Designing an antibody Fv against a PCI domain-containing protein

One helical arginine stands out at this site, met by two aspartates and a tyrosine of the starting antibody. It belongs to our target, a PCI domain-containing protein from Pentapetalae. All structures and binding effects here come from computation, not from experiment.

Target sequence: MDMHIELYYCRFEAFKILAKNYLNLDSHLLLGEIETLLEETNMTPADVAENLMVKDGVDGSLKGLIRALEQMKLNQHSDEQEKEINK

Starting Fv: VH: QVQLLESGGKLVKPGGSLRLSCAASGFTFSNYGMIWIRQAPGKGLEWISYISAGGGLTIYADSLMGRFTISRDNAKNSLYLQMNSLRTEDTAVYYCARDFLFRRGSVFYFDGLDHWGQGTLVTVSS VL: DIVMTQSPLSLPVTPGEPASISCRSSQSLVSSNGNTRLEWYLQKPGQSPQLLIYLVSNRFSGVPDRFSGSGSGTDFTLKISRVEAEDAGVYYCMQDLFAPDTFGGGTKVEIK

The two are predicted to dock like this:
């Protein structure tokens, strides 16, 4: 069997597993946007899971991931870092 | 220098509509999520709505009951709030604020409202 | 919605003396990743709010070190070690763990 799966980057099928495991979620109106963003960004399954844990609640977790994915997409087109944490 | 300037606040009658604008300058507007916050006269701050940098995600406070719509035009560096079915309790100063994200690799573990506009006053009265 | 309760509502302070402001949330603000998502904002008279503290205890850029935040779970404190005249204003705590983001009712610091 010839596999062309990006072993480092989360795609929608891997995300659905994470959403079931972390959120007990099978369907949601935001999943279509997440699928699109995952195709356009390079985020590992571990980092996807971490971004799902930044906020709380199903809606909050999914929205937090969307914010992260949108920002990753923008950073791939920009070298500018807008803020550093003071430390 | 980051600047945010709200406009469009005025006196309107209950049931009316109003569109607020927020003009952004001094930063790459399309890289930032944006938020509307309001403050009724003599009262505290109330978070209203968020829009993501690309415009793909919007979030609203439940208290708005679908009466407000946040939008943005990244080509014009502008944020908008369309307010419909206005009520007297919507009387407030409306601020736009920039949502900035700090990251560690691909994890965005902090966000905050690092720059606010000066506000625009909306008065809803008969 | 998460209720954020601040005390006192008004805090008159003599310049050079410490000030302490309390904030309590109706639920724990600890996320699944272990961060506590609590912020402090200051609104000086006639101005828009400005960010002071994020993630409970981290000072935002340009914030003087006389400001410090502490707390855990549901109980949080903002301290000003030596209040200056420019510190007058209304202080708000804010949580952004649960949508919608919610602010406390504010604590007005007045310089005597």
């Amino acid at each position: 069997m010839d596999m062309h799966i990006e072993l480092y980057y989360c795609r929608f099928e891997a995300f659905k597993i994470l959403a079931k495991n972390y959120l007990n979620l099978d369907s949601h109106l935001l999943l279509g946007e997440i699928e699109t963003l995952l195709e356009e960004t390079n985020m590992t399954p571990a980092d996807v899971a971490e971004n799902l844990m930044v906020k709380d609640g199903v809606d909050g977790s999914l929205k937090g991931l969307i914010r992260a994915l949108e920002q990753m997409k923008l950073n791939q087109h920009s070298d500018e870092q807008e803020k550093e944490i003071n430390k | 220098q980051v600047q945010l300037l709200e406009s469009g606040g005025k006196l309107v009658k209950p049931g009316g509509s109003l569109r607020l604008s927020c003009a952004a300058s001094g930063f790459t507007f399309s890289n930032y999520g944006m938020i509307w916050i309001r403050q009724a006269p003599g009262k505290g701050l109330e978070w209203i709505s968020y829009i993501s940098a690309g415009g793909g995600l919007t979030i609203y406070a439940d208290s708005l009951m679908g009466r407000f719509t946040i939008s943005r035009d990244n080509a014009k560096n502008s944020l908008y709030l369309q307010m419909n079915s206005l009520r007297t309790e919507d009387t407030a100063v409306y601020y736009c604020a920039r949502d900035f994200l700090f990251r560690r690799g691909s994890v965005f573990y902090f966000d905050g409202l690092d720059h606010w506009g000066q506000g625009t006053l909306v008065t809803v009265s008969s | 919605d998460i209720v954020m309760t601040q005390s006192p509502l008004s805090l008159p302070v003599t310049p050079g003396e410490p000030a302490s402001i309390s904030c309590r949330s109706s639920q724990s603000l600890v996320s699944s990743n272990g961060n506590t998502r609590l912020e402090w904002y200051l609104q000086k008279p006639g101005q828009s709010p400005q960010l002071l503290i994020y993630l409970v205890s981290n000072r935002f850029s340009g914030v003087p070190d006389r400001f410090s935040g502490s707390g855990s779970g549901t109980d949080f404190t903002l301290k000003i070690s030596r209040v200056e005249a420019e510190d007058a204003g209304v202080y708000y705590c804010m949580q952004d763990l649960f949508a919608p983001d919610t602010f406390g009712g504010g604590t007005k610091v007045e310089i005597k």

That arginine is Arg67, with Glu70 and Gln71 a helical turn away. Target residues carry no prefix, while H: and L: mark the binder's heavy and light chains, each numbered sequentially. Every variant is built from, and compared with, the best design so far, the incumbent.

1. What does a hydroxyl add in CDR-L3, with L:phenylalanine 98 to tyrosine? Prediction: the ranking hardly moves, and the incumbent stays. The ring still rests against Asp56 and now reaches Gly57, but L:Ser32 loses its backbone hydrogen bond with Met53.

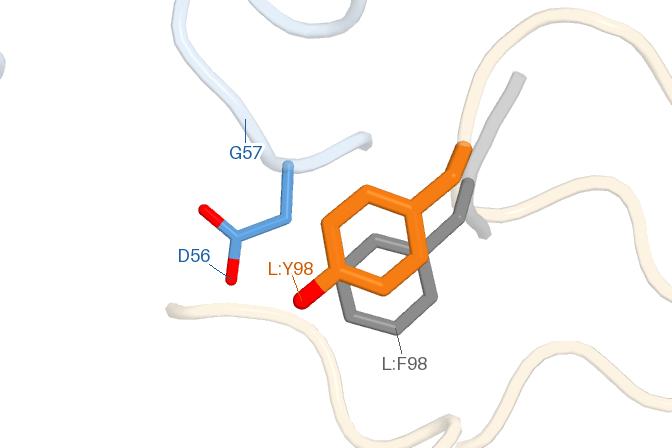
L:phenylalanine 98 to tyrosine beside Asp56 and Gly57, with the old side chain gray, the new one orange and target residues blue. These views use one predicted model apiece and draw its polar contacts as dashes; the text counts only contacts that most of the models share.

2. What happens with H:leucine 57 to glutamate, H:aspartate 114 to tyrosine, L:serine 32 to asparagine and L:tyrosine 54 to glutamine? Prediction: computed binding drops sharply, and nothing is kept. The old residues touch Lys63 and Ile66, Lys83, Met53 and Ile85, respectively. Giving up nonpolar contacts and the Lys83 salt bridge may hurt, but the variant cannot be placed reliably.

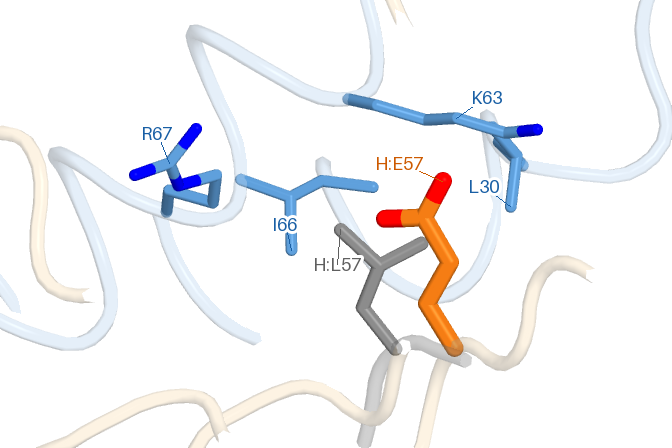
H:leucine 57 to glutamate, laid onto the earlier pose, near Leu30, Lys63, Ile66 and Arg67.

3. How does CDR-H1 take H:glycine 33 to glutamate? Prediction: the variant ranks far worse and is dropped. The glycine has no lasting target contact, and with glutamate the binding geometry is uncertain, so contacts cannot explain the result.

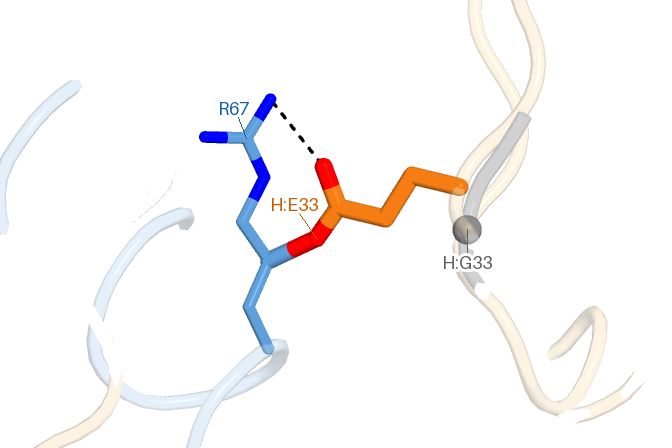
H:glycine 33 to glutamate beside Arg67.

4. What about H:glycine 54 to isoleucine with L:phenylalanine 98 to tyrosine? Prediction: the pair comes out ahead and becomes the incumbent. In CDR-H2, isoleucine keeps the backbone hydrogen bond to Glu70 and lays its side chain against Glu70, Lys73 and Leu74, although H:Asp111 loses its salt bridges. The tyrosine again reaches Gly57, but it is neutral alone, so the isoleucine's nonpolar packing probably supplies the gain.

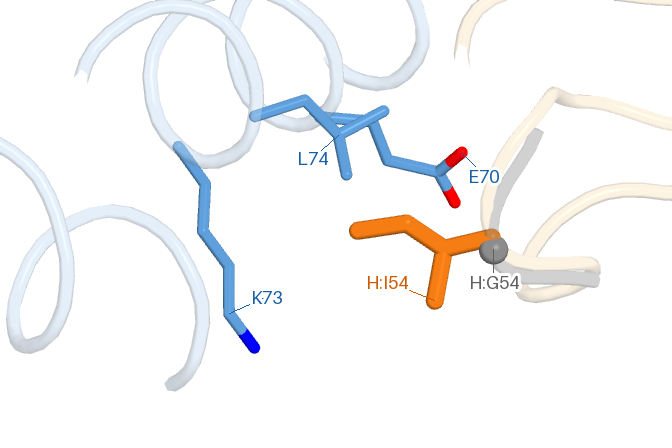
H:glycine 54 to isoleucine among Glu70, Lys73 and Leu74.

5. Where do H:tyrosine 50 to arginine, H:glycine 56 to alanine, H:leucine 101 to tyrosine and L:leucine 97 to phenylalanine lead? Prediction: this variant is much less likely to bind, by the model, so the incumbent stands. H:Tyr50's hydrogen bond to Arg67 gives way to a positive charge near Lys55 and Arg67, a plausible repulsion. L:Phe97 loses the backbone bond to Asp56. H:Ala56 gains contact with Glu33 and H:Tyr101 hydrogen-bonds to Gln71, apparently without compensating.

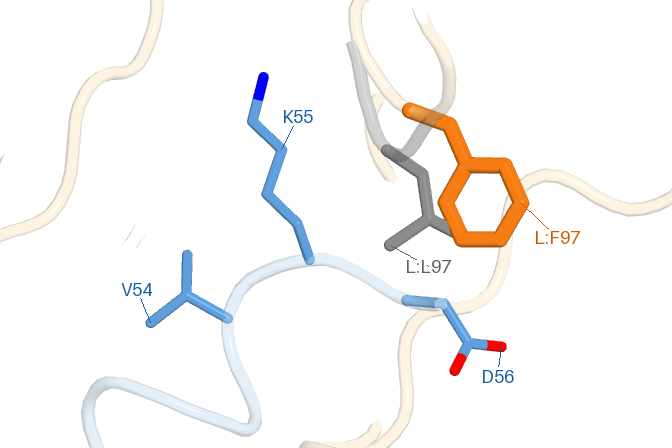
L:leucine 97 to phenylalanine near Val54, Lys55 and Asp56.

6. What follows from L:arginine 37 to tyrosine in CDR-L1? Prediction: computed binding goes up, and the swap is carried forward. Arginine holds a positive charge close to Lys55. Tyrosine instead lies against Val54 and Lys55 and hydrogen-bonds to the Val54 backbone, as L:Ser31 now does too. Relieved repulsion and a closer fit probably both contribute.

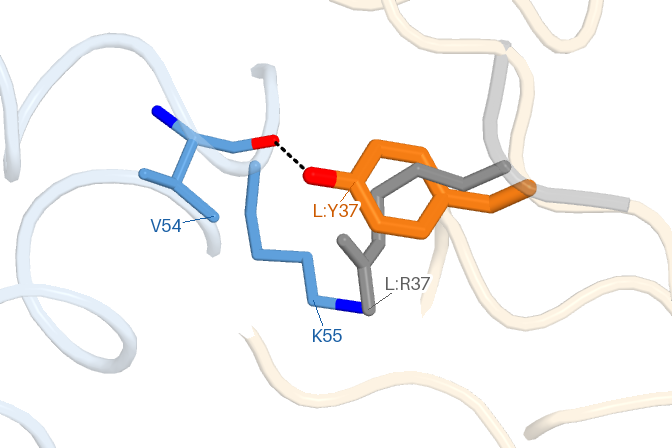
L:arginine 37 to tyrosine beside Val54 and Lys55.

7. How do H:serine 30 to asparagine, H:tyrosine 32 to phenylalanine, H:tyrosine 50 to tryptophan and H:leucine 101 to tyrosine fare together? Prediction: they come out far behind and are discarded. H:Asn30, like the serine, only grazes Leu74, while H:Phe32 finds Glu80 and Gln81 and H:Tyr101 bonds to Gln71. But the binder shifts, H:Trp50 leaves Arg67 for Lys63, and H:Gly56 loses its Glu70 bond. The added bulk may displace CDR-H2.

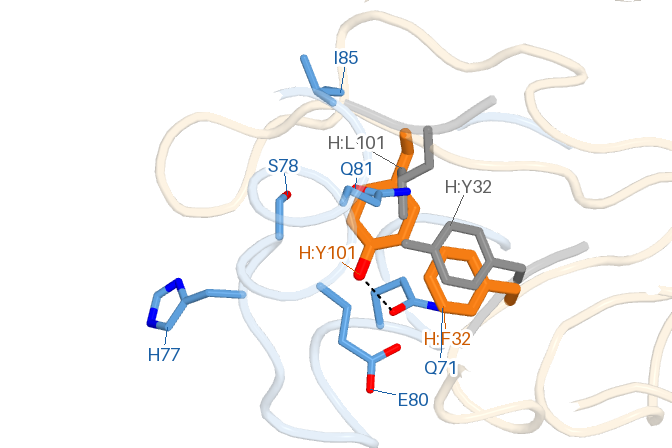
H:leucine 101 to tyrosine and H:tyrosine 32 to phenylalanine near Gln71, Glu80 and Gln81.

8. What would you expect from H:glycine 33 to glutamate, H:serine 106 to tryptophan, L:leucine 97 to serine and L:proline 100 to threonine? Prediction: the set ranks better and becomes the incumbent. In a shifted pose, H:Glu33 forms a salt bridge with Arg67 as H:Tyr50 moves to Lys63. In CDR-H3, H:Trp106 keeps Asn51 and Met72, trading Asp47 for Asn75 and Gln76. L:Ser97 exchanges leucine's packing for a backbone bond with Asp56, and L:Thr100, like the proline, makes no stable contact. The same glutamate fares badly in variant 3, so its effect seems to depend on context, and no single swap earns the credit.

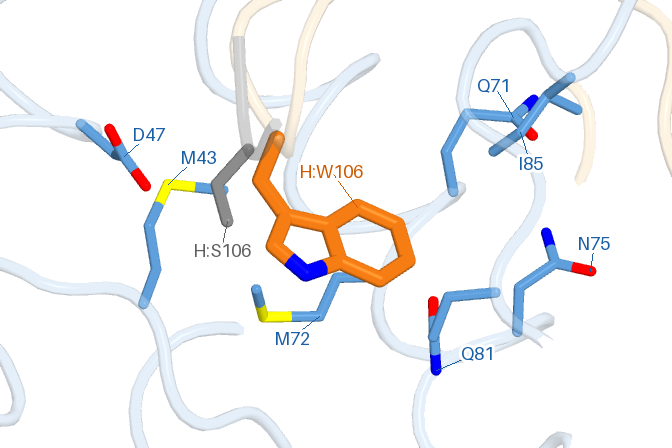
H:serine 106 to tryptophan near Met43, Asp47, Met72 and Asn75.

9. What comes of H:serine 30 to phenylalanine, H:serine 52 to histidine, L:tyrosine 37 to valine and L:serine 97 to histidine? Prediction: the swaps are expected to destabilize the complex strongly, and none is retained. H:Phe30 settles against Leu74, H:His52 reaches Arg67 as well as Glu70, and L:His97 adds a bond to Asp56. However, L:Val37 lets go of Val54, H:Asn31 of Gln71 and H:Gly56 of Glu70. Histidine may crowd the space that H:Ser52 fits.

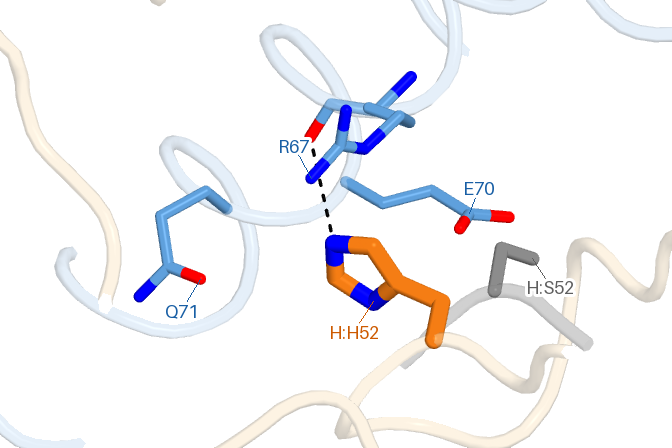
H:serine 52 to histidine among Arg67, Glu70 and Gln71.

10. How does CDR-H2 respond to H:glycine 56 to leucine? Prediction: computed binding is about level, leaving the incumbent in place. The backbone bond to Glu70 survives, and leucine touches Leu37 and Glu70, while H:Trp106 slips off Gln76. There appears to be room here, but little to gain.

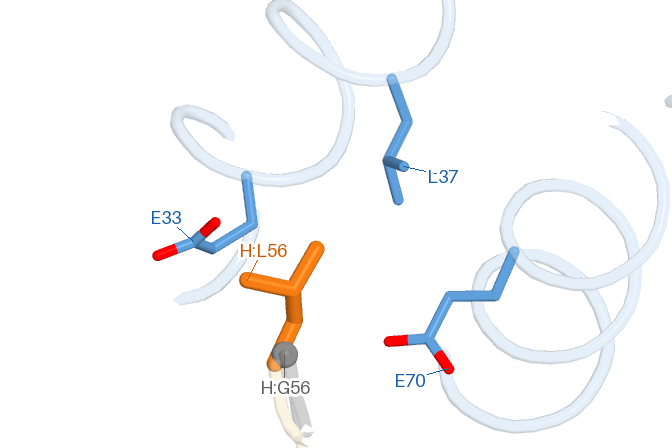
H:glycine 56 to leucine near the target's Glu33, Leu37 and Glu70.

11. What if we combine H:serine 52 to aspartate, H:alanine 53 to threonine, L:tyrosine 98 to isoleucine and L:aspartate 101 to glycine? Prediction: the combination ranks much worse and is set aside. Where serine hydrogen-bonds to Glu70, aspartate brings negative charge near the target's Glu33 and Glu70, probably repelling them. H:Thr53 bonds to Glu70, but H:Ile54 loses its own bond there, along with its Lys73 and Leu74 contacts. L:Ile98 still touches Asp56, and neither residue at L:101 holds the target.

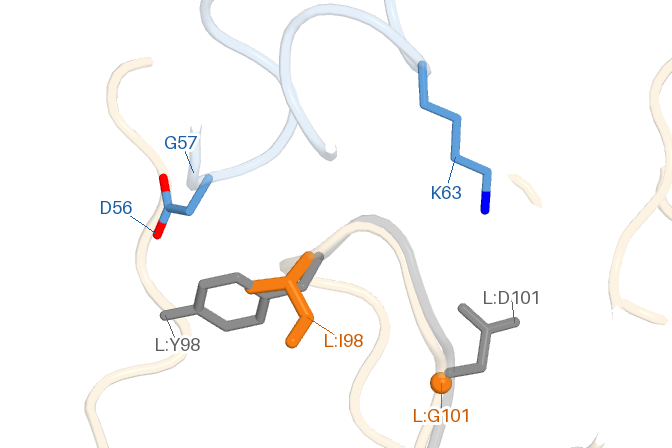
L:tyrosine 98 to isoleucine and L:aspartate 101 to glycine with Asp56, Gly57 and Lys63.

12. Which way do H:serine 52 to tyrosine, H:aspartate 99 to glutamate, H:leucine 101 to histidine and L:tyrosine 37 to tryptophan move things? Prediction: computed binding falls steeply, and the incumbent remains. L:Trp37 keeps hold of Val54, but the binder repositions. H:Tyr52 leaves Glu70 for Lys63, H:Glu99 loses the Arg67 salt bridge, and H:His101 merely brushes Arg67 and Gln71. A looser fit along this helix is the likely cause.

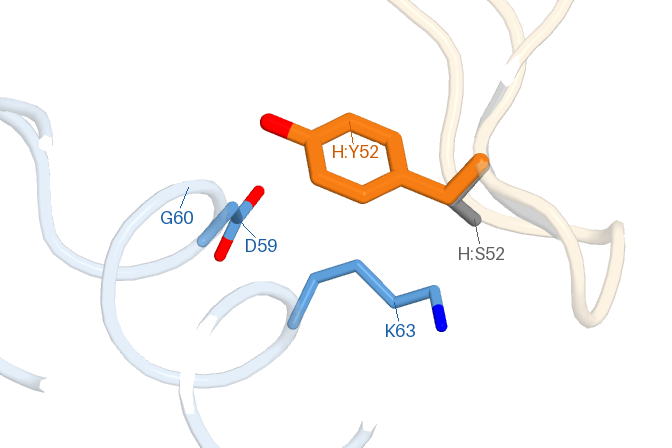
H:serine 52 to tyrosine near Asp59, Gly60 and Lys63, with the old binder laid onto the new pose.

13. What results from H:tyrosine 50 to serine with H:leucine 101 to arginine? Prediction: by the model, binding is far less likely, so neither swap stays. Serine gives up the ring's contact with Lys63. Arginine hydrogen-bonds to Gln71 but loses leucine's contact with Arg67, whose charge may repel it. H:Asp111 also loses salt bridges to Lys55 and Arg67, though variant 4 tolerates that loss.

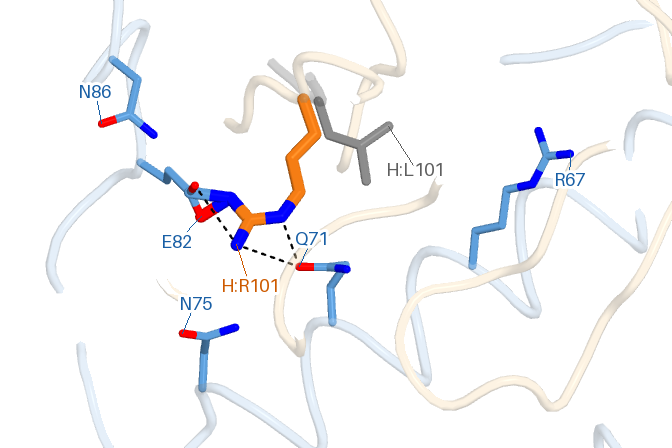
H:leucine 101 to arginine near Arg67, Gln71 and Asn75.

14. How about H:asparagine 31 to serine with H:arginine 103 to phenylalanine? Prediction: the variant roughly ties with the incumbent and is not adopted. Serine preserves the Gln71 hydrogen bond, which uses the binder's backbone. Phenylalanine leaves Lys83 and Glu84 for Ala68 and Gln71, but H:Phe108 loses those same partners, suggesting that one ring simply replaces another.

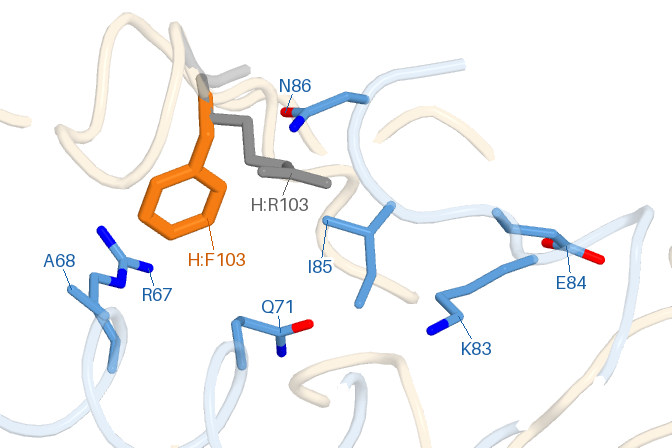
H:arginine 103 to phenylalanine with Ala68, Gln71, Lys83 and Glu84.

15. What is the effect of H:arginine 103 to glutamine in CDR-H3? Prediction: the ranking is essentially unchanged, and the incumbent is kept. Arginine lies against Lys83 and Glu84, whereas glutamine only skims Ile85, so those contacts seem to contribute little.

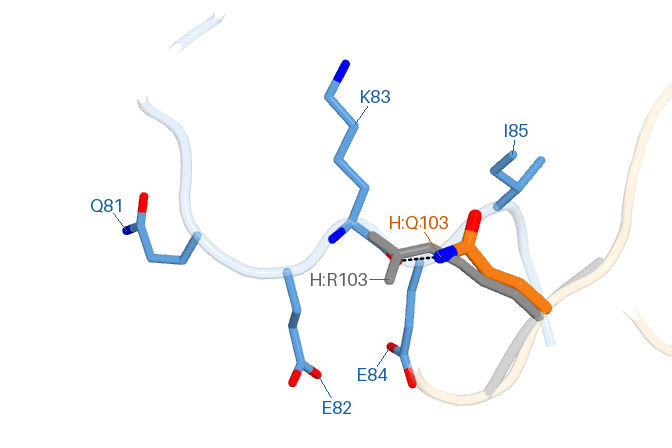
H:arginine 103 to glutamine near Lys83, Glu84 and Ile85.

The best design overall is variant 8, which ranks far better than the start and has a confidently predicted interface. It carries H:Glu33, H:Ile54, H:Trp106, L:Tyr37, L:Ser97, L:Tyr98 and L:Thr100.

Final Fv: VH: QVQLLESGGKLVKPGGSLRLSCAASGFTFSNYEMIWIRQAPGKGLEWISYISAIGGLTIYADSLMGRFTISRDNAKNSLYLQMNSLRTEDTAVYYCARDFLFRRGWVFYFDGLDHWGQGTLVTVSS VL: DIVMTQSPLSLPVTPGEPASISCRSSQSLVSSNGNTYLEWYLQKPGQSPQLLIYLVSNRFSGVPDRFSGSGSGTDFTLKISRVEAEDAGVYYCMQDSYATDTFGGGTKVEIK

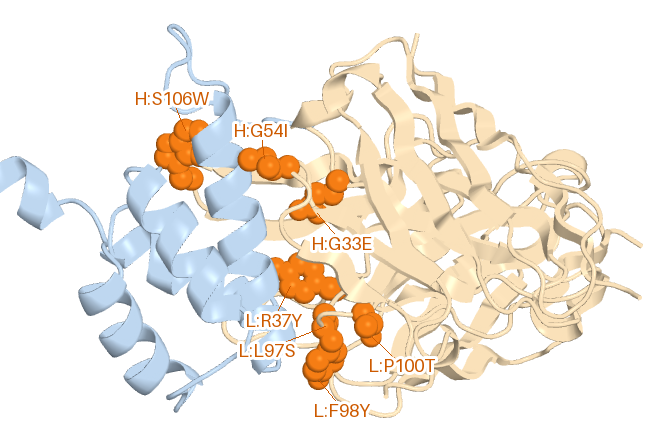
The final complex, with the target pale blue, the binder pale orange and side chains that differ from the start as orange spheres.

What, then, does this target want? Around Glu70, the predictions favor the small, neutral H:Ser52, backbone hydrogen bonds from CDR-H2, and a nonpolar side chain at H:54 reaching Lys73 and Leu74. Beside Val54 and Lys55, they favor tyrosine over arginine at L:37. The swaps at H:54 and L:37 have the clearest individual support.

At Arg67, the favored design offers the acids H:Asp99, H:Asp111 and, in this context, H:Glu33, with H:Leu101 alongside. The aromatics H:Trp106 and H:Phe108 cover the stretch from Ala68 to Gln76, H:Tyr50 meets Lys63, and CDR-L3 holds Lys55 and Asp56. H:56 and H:103 tolerate some change.

The predictions argue against positive charge near Lys55 or Arg67, negative charge near Glu70, and added bulk at H:50 or H:52, although most of those warnings rest on swaps made in combination.